Q: The target is the uncharacterized protein HI_1250 from Haemophilus influenzae: MFNLKREHFRDDYLYRFYQYGDTHSKIPSNLYKVLARKLDMISASENINDLRSPPANHLELLEPKENKIYSIRVNKQYCLIFKYENNEVNNLYLDPHSYNL

The starting design is an antibody Fv: VH: EVQLLESGGGLVQPGGSLRLSCAASGFLISSYTLSWVRQAPGKGLEWVSSIILKIDVAYYADSVKGRFTISRDNSKNTLYLQMNSLRAEDTAVYYCARVYEEEGTTARYFGVWGQGTTVTVSS VL: QAVLTQPASLSASPGASASLTCTLRSGINVGSEHIYWYQQKPGSPPQYLLRYYSESDKQQGSGVPSRFSGSKDASANAGILLISGLQSEDEADYYCMIYYDRRWVFGGGTKLTVL

This is the structural model for those sequences.
Amino acid sequence: MFNLKREHFRDDYLYRFYQYGDTHSKIPSNLYKVLARKLDMISASENINDLRSPPANHLELLEPKENKIYSIRVNKQYCLIFKYENNEVNNLYLDPHSYNL
Amino acid sequence: EVQLLESGGGLVQPGGSLRLSCAASGFLISSYTLSWVRQAPGKGLEWVSSIILKIDVAYYADSVKGRFTISRDNSKNTLYLQMNSLRAEDTAVYYCARVYEEEGTTARYFGVWGQGTTVTVSS
Amino acid sequence: QAVLTQPASLSASPGASASLTCTLRSGINVGSEHIYWYQQKPGSPPQYLLRYYSESDKQQGSGVPSRFSGSKDASANAGILLISGLQSEDEADYYCMIYYDRRWVFGGGTKLTVL
């Protein structure tokens, strides 16, 4: 399992949501249940391919591909973005960057 | 005054089911994390389950996962624990507790406890 | 492989001090954890006593006498509850706890007897 710890997160507020359930202005309330579930999926994964299921994750290796940055979808507006290298997740953050989808 | 009042304990056979209730007064449960903690006769404390009501996310101890379900009814200001497939080792006093979340820190502890309700699983 | 280990019992005289230990298993660093302490008397629910992270990050429970204090022994990977000036009413079960990996984990408890 990736077993997410504070050092795997870019932002403290996302870690505090994951670890303690703390709310934050950058996390819309309608996102709470799905975001918690997606973070649990990442933490419980043994390798990146586990995140291809369910298909709604839309696991994507972002350009430029040499940077090894992946995304999974949380909802229409939000994705989780992270670096995956050496079977380790790092720099995990929540991104509102899904306009025009 | 802040209070938690458990009920629903009793004698049940192995494999049976039971639902515990925890009625809260003096605060709205929807803003808090509530938990079940149990204590077998003559034994120590064991955390069973918690629900973070503000985000509606629940967690379980491995010993009860898949058998127990924590839930609530916000209109009744009441927490529940549905216990299925009960075993002798589930025999305990079950406490309801409210988590205190210290602002500005990561400290989280059980600050308010109920009196407990006794569950006995025996044939 | 218990996560938290406490001695089952401890005895001390009135007026003396008792030092109750809570040892974290290998792989969990005591320096990174808030260590919480609870007192439980027969027939009653536990009561929160205090927490200790560091000398600048600690908290005493409401109404808890100052003769109760927390500390850590880093070389033993342990949290410590110190009870000074022991009184007969301090006779109770004492539990340590951590919030770890989104779970609350208790030690097995120490029965303190005041002789």

How does it sit on the target?

A: Structures and outcomes here are computed, not measured, with each effect based on how a prediction model rates the interface. Numbering is sequential along each chain.

In CDR-H2, heavy I55 rests against target F17, G21 and Y32, heavy V57 meets target A36, and heavy D56 forms a salt bridge with target K33. In CDR-H3, heavy T106 and R108 lie against target Y20. Heavy R108 also pairs with target D22 but sits near the positive target R16, while heavy E101 brings a like charge close to target D22. In CDR-L3, light Y99 covers target Q19 and Y20, hydrogen bonding to the former's backbone, and light R102 contacts target Y18 and Q19 and pairs with target D40.

Q: What happens with heavy T105D/T106D and light W104N?

A: Predicted binding is weaker, so the start remains the incumbent. Heavy D106 trades threonine's packing for a salt bridge to target R16 and a backbone hydrogen bond to target Y20, while heavy 105 still only grazes target R16. Light 104 has no steady target contact either way, yet light Y99 and R102 lose part of their hold on target Q19 and Y20. Removing the bulky tryptophan may unsettle CDR-L3, though this candidate cannot separate the changes.

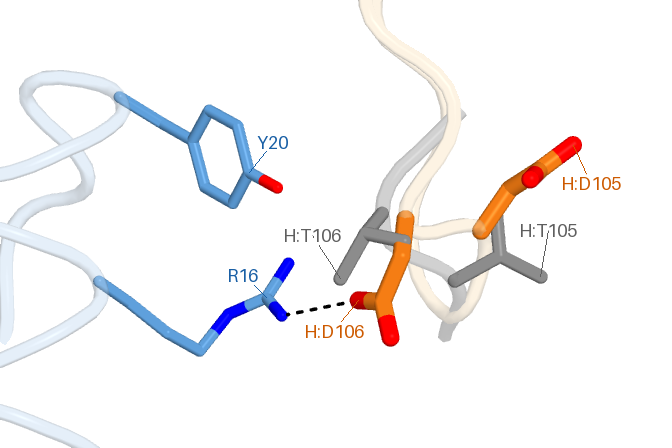
Heavy T105D/T106D is shown with target R16 and Y20, with old side chains gray, new ones orange and target residues blue. Only one of the repeated predictions is pictured each time, with dashes for its possible hydrogen bonds; the text goes by what most predictions agree on, which may be fewer bonds.

Q: And heavy I55E/R108Y?

A: Predicted affinity falls sharply, and the antibody cannot be placed reliably. Glutamate puts a charge where isoleucine meets the aromatic target F17 and Y32, and tyrosine cannot keep arginine's salt bridge to target D22. Either could be responsible.

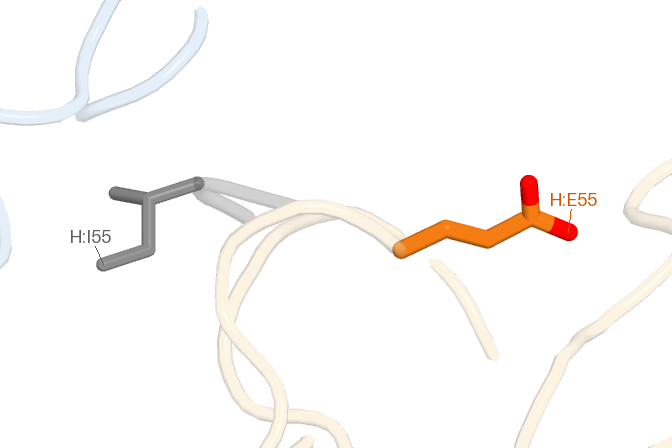
Heavy I55E is shown with the old binder overlaid on the new pose.

Q: What does heavy T105D do alone?

A: The modelled interaction gets slightly stronger, making this the incumbent. Threonine brushes target R16, whereas aspartate has no lasting contact. Heavy E101 no longer sits close to target D22, so the benefit may be an indirect easing of repulsion.

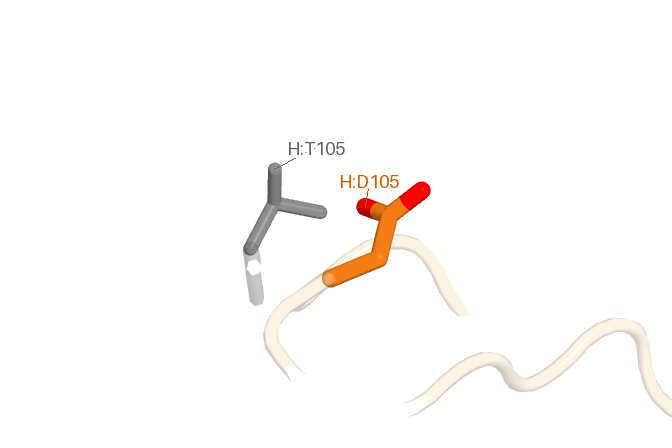
The close-up shows heavy T105D.

Q: How about light Y100Q/R102H?

A: This candidate is expected to be a much weaker binder, and its pose is uncertain. In the incumbent, light Y100 hydrogen bonds to target K5, while light R102 hydrogen bonds to target Y18 and pairs with target D40. Histidine, shorter and mostly neutral, probably cannot do arginine's job, but losing the tyrosine may matter too.

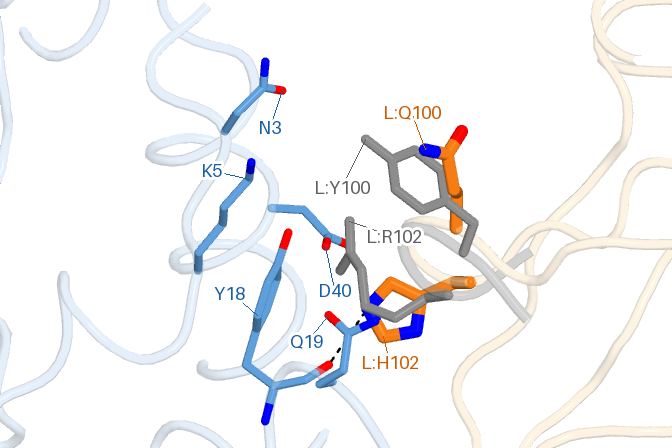
Light Y100Q/R102H appears with target N3, K5, Y18, Q19 and D40.

Q: What comes of heavy E103Q with light Y53K/D101N?

A: Predicted affinity rises slightly, and all three changes carry forward. Heavy E103 has no steady contact, but glutamine lies against target D22 and hydrogen bonds to the backbone of target T23. A neutral amide plausibly approaches an aspartate more easily than another acid does. Light 53 has no steady contact before or after, and light 101 still skims target N3 and Q19. The gain belongs to the group.

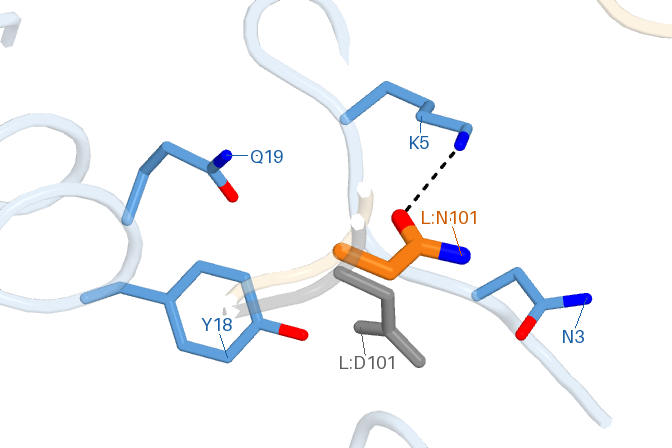
Light D101N is drawn with target N3, K5, Y18 and Q19.

Q: And light N101Y?

A: It is predicted to destabilize the complex, so asparagine stays. The larger ring turns a glancing contact into packing against target N3 and K5, and heavy K54 gains a salt bridge to target D22. However, heavy R108 loses its hydrogen bond to the target Y20 backbone, and light R102's bond to target Y18 moves to that residue's backbone. Bulk at the edge may disturb the central contacts.

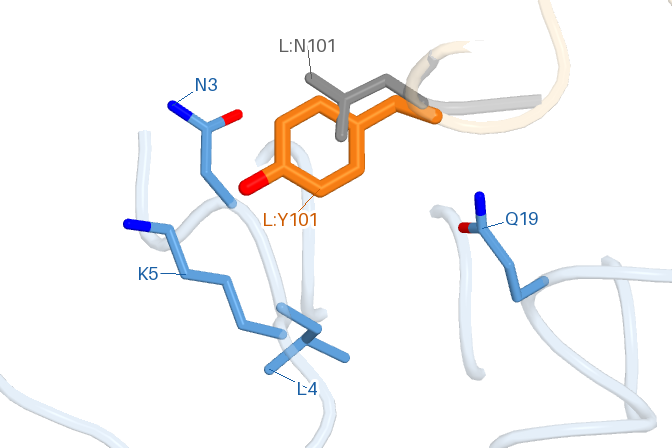
Light N101Y appears with target N3, L4, K5 and Q19.

Q: What about heavy K54L/Q103R with light Y100K?

A: Predicted binding is far weaker, with no dependable pose to interpret. In the incumbent, heavy K54 grazes target G21, D22 and Y32, heavy Q103 bonds to target T23, and light Y100 brushes target K5. Removing a positive charge near target D22, replacing the glutamine, or setting a lysine beside target K5 could each contribute.

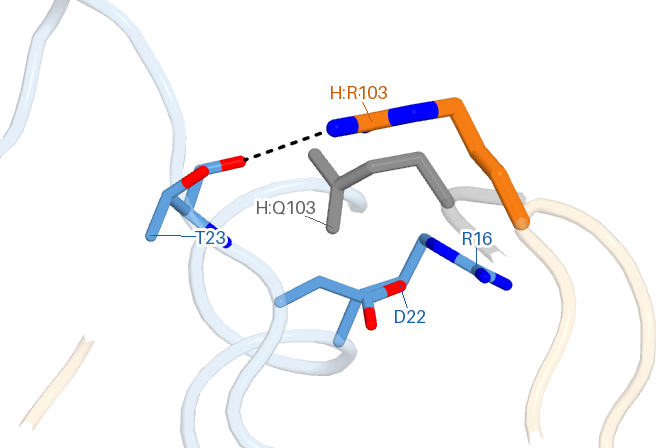
Heavy Q103R is shown with target R16, D22 and T23.

Q: How does light Y100D fare?

A: The modelled interaction gets weaker. Aspartate turns tyrosine's faint contact with target K5 into a salt bridge, and heavy K54 and V57 gain contacts too. But heavy R108 loses its hydrogen bond to the target Y20 backbone, and light R102 loses its bond to target Y18. Those losses seem to outweigh the new charge pairing.

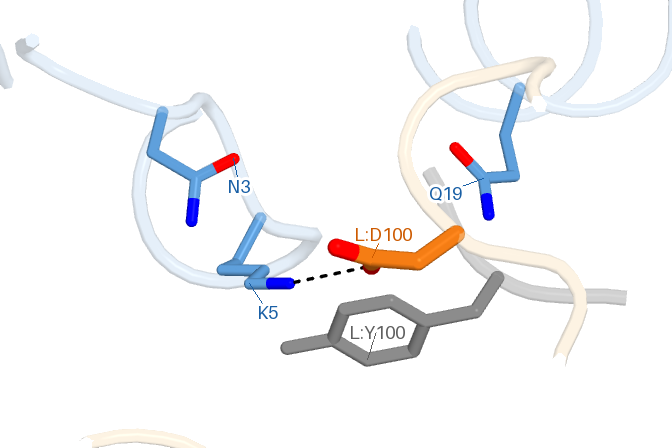
Light Y100D is drawn with target N3, K5 and Q19.

Q: And heavy D56Y with light Y99V/N101W?

A: Predicted affinity falls steeply, and the pose becomes unreliable. Tyrosine cannot reproduce heavy D56's salt bridge to target K33. Valine lacks the ring and hydroxyl that light Y99 offers target Q19 and Y20, and tryptophan adds bulk near target N3. Any of these may hurt.

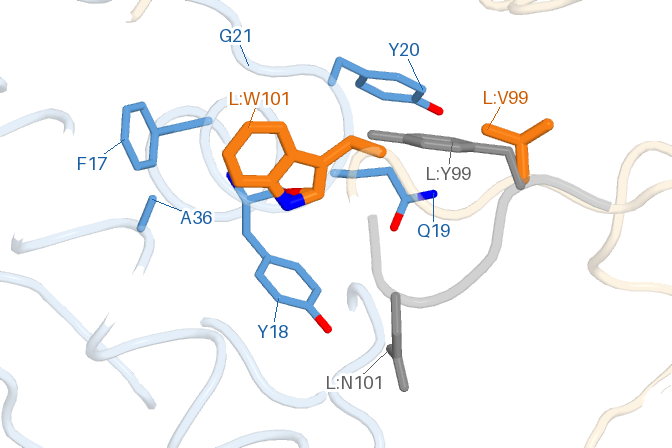
Light Y99V/N101W is shown with target F17, Y18, Q19, Y20, G21 and A36, the old binder overlaid on the new pose.

Q: What does heavy K54N do?

A: It is predicted to destabilize the complex greatly. Both side chains only skim target G21, D22 and Y32, but despite some gains elsewhere, heavy D56 loses its packing and salt bridge with target K33, and heavy R108 its hydrogen bond to target Y20. The long, positive lysine may help position CDR-H2 near target D22, mattering more than its sparse contacts suggest.

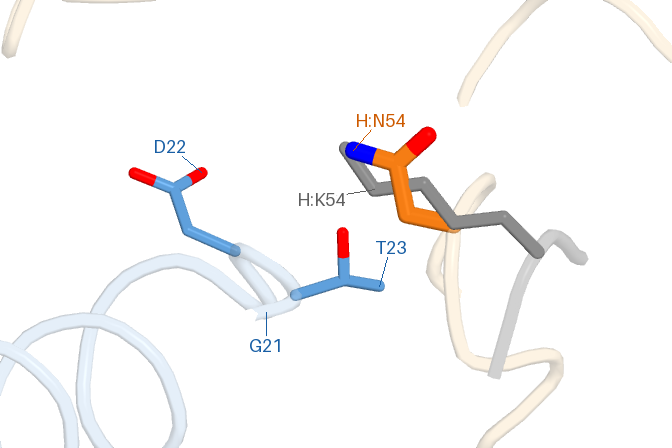
Heavy K54N appears with target G21, D22 and T23.

Q: How about heavy Y59K?

A: Predicted binding is about the same, and the incumbent stays. Tyrosine brushes target Y18, A36 and D40, while lysine forms a salt bridge with that aspartate. Heavy V57 loses its packing on target A36 and heavy R108 its hydrogen bond to target Y20, which may cancel the gain.

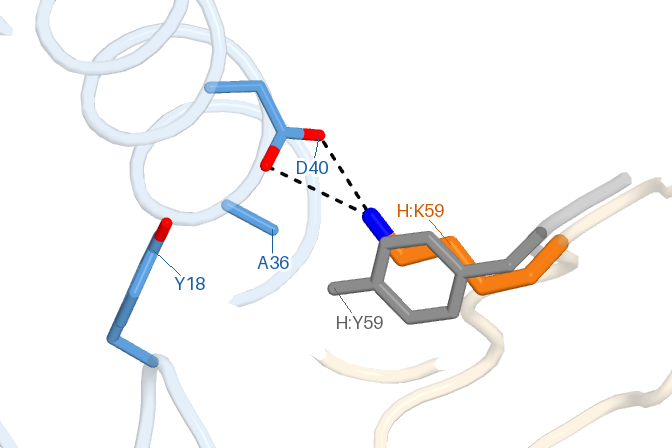
Heavy Y59K is drawn with target Y18, A36 and D40.

Q: What happens with heavy T106D and light D57N?

A: Predicted affinity is essentially unchanged, so this candidate is set aside. The pose shifts, and heavy D106 only grazes target Y15, Q19 and Y20 in place of threonine's packing. Heavy K54 gains contacts with target G21 and D22, while heavy R108 loses its hold on target Y20. Light 57 has no steady contact in either form.

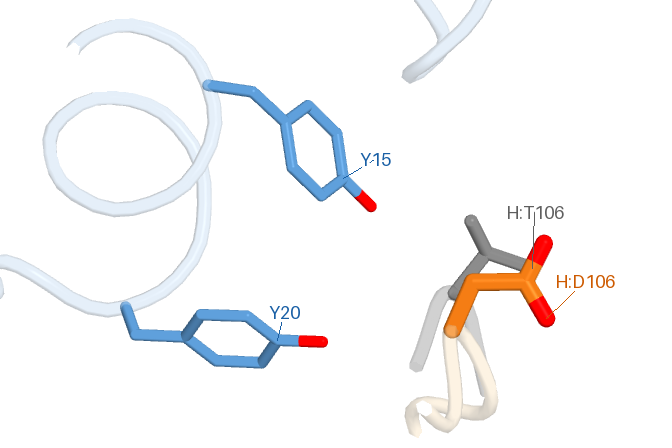
Heavy T106D is shown with target Y15 and Y20, the old binder overlaid on the new pose.

Q: And heavy T106D alone?

A: Predicted binding is stronger, and this becomes the incumbent. Aspartate keeps the packing against target Y20 and adds a salt bridge to target R16, which also gains a backbone hydrogen bond from heavy D105. The acid plausibly offsets the repulsion from heavy R108, now close to target R16 again.

By comparison, light D57N appears to cancel this benefit, for reasons its contacts do not reveal. Light W104N also becomes the likeliest liability in the first candidate, although the backgrounds differ.

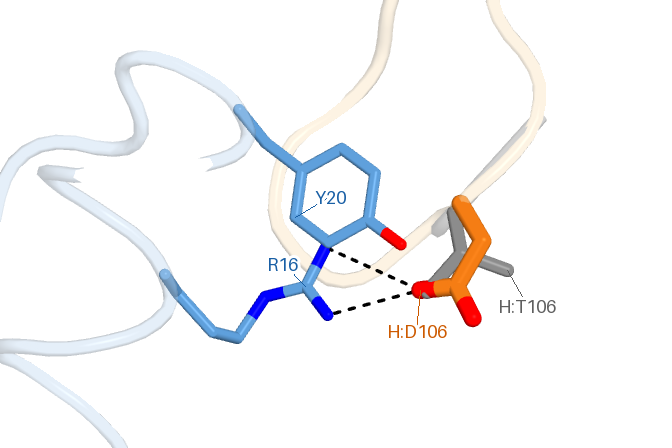
Heavy T106D appears with target R16 and Y20.

Q: What about light N101H?

A: It is expected to be a slightly weaker binder. Asparagine now hydrogen bonds to target N3, and histidine keeps that bond while adding packing against target K5. The contacts do not explain the small decline.

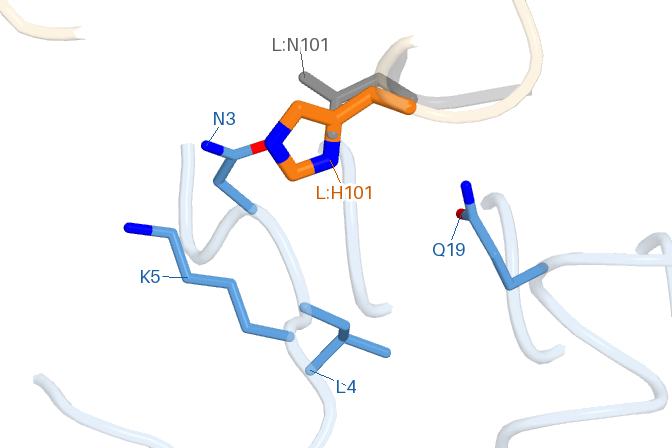
Light N101H is drawn with target N3, L4, K5 and Q19.

Q: How does heavy E102K with light W104Y fare?

A: The pair is predicted to stabilize the complex slightly, and both changes are kept. Heavy 102 only brushes target D22 before and after, and light 104 still has no steady contact. Reversing the charge near that aspartate may help at a distance, but neither change is isolated.

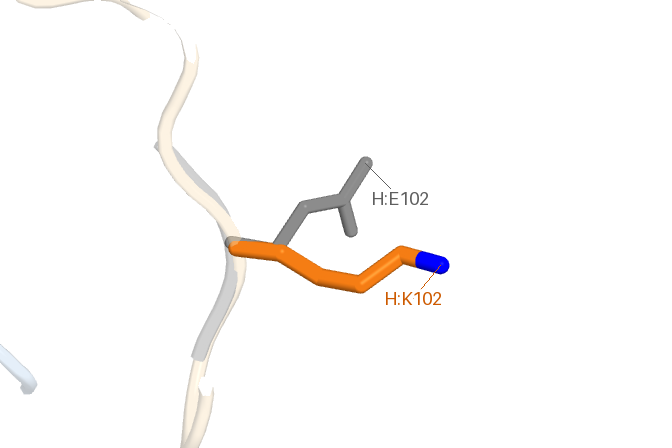
The close-up shows heavy E102K.

Q: Where does that leave the design?

A: The overall best carries heavy E102K/E103Q/T105D/T106D and light Y53K/D101N/W104Y. Its predicted binding is far stronger than the start's, and its interface is modelled with confidence.

Its sequence is: VH: EVQLLESGGGLVQPGGSLRLSCAASGFLISSYTLSWVRQAPGKGLEWVSSIILKIDVAYYADSVKGRFTISRDNSKNTLYLQMNSLRAEDTAVYYCARVYEKQGDDARYFGVWGQGTTVTVSS VL: QAVLTQPASLSASPGASASLTCTLRSGINVGSEHIYWYQQKPGSPPQYLLRYKSESDKQQGSGVPSRFSGSKDASANAGILLISGLQSEDEADYYCMIYYNRRYVFGGGTKLTVL

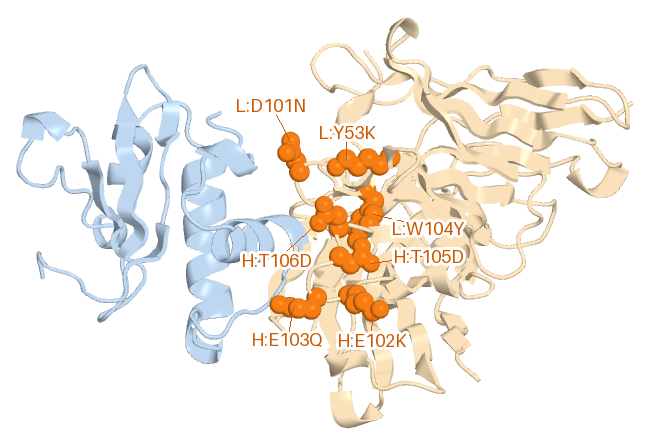
The whole final complex is shown with the target pale blue, the binder pale orange and side chains that differ from the start as orange spheres.

Q: What does this target want from a binder?

A: The predictions favor packing around target F17 to G21, surrounded by matched charges. That means hydrophobic side chains at heavy 55 and 57, facing target F17, Y32 and A36, and tyrosine at light 99 over target Q19 and Y20. Arginines at heavy 108 and light 102 meet target D22 and D40, while aspartates at heavy 56 and 106 meet target K33 and R16. Of these, only heavy D106 is supported by a single change; the rest are inferred from contacts and grouped changes.

At the edges, the predictions favor lysine at heavy 54, aspartate at heavy 105, tyrosine at light 100 and asparagine at light 101, and more tentatively glutamine at heavy 103 and an aromatic at light 104. They disfavor rings at light 101 and, apparently, acids crowding target D22. They also give no advantage to new salt bridges that cost the arginines their hydrogen bonds to target Y18 and Y20.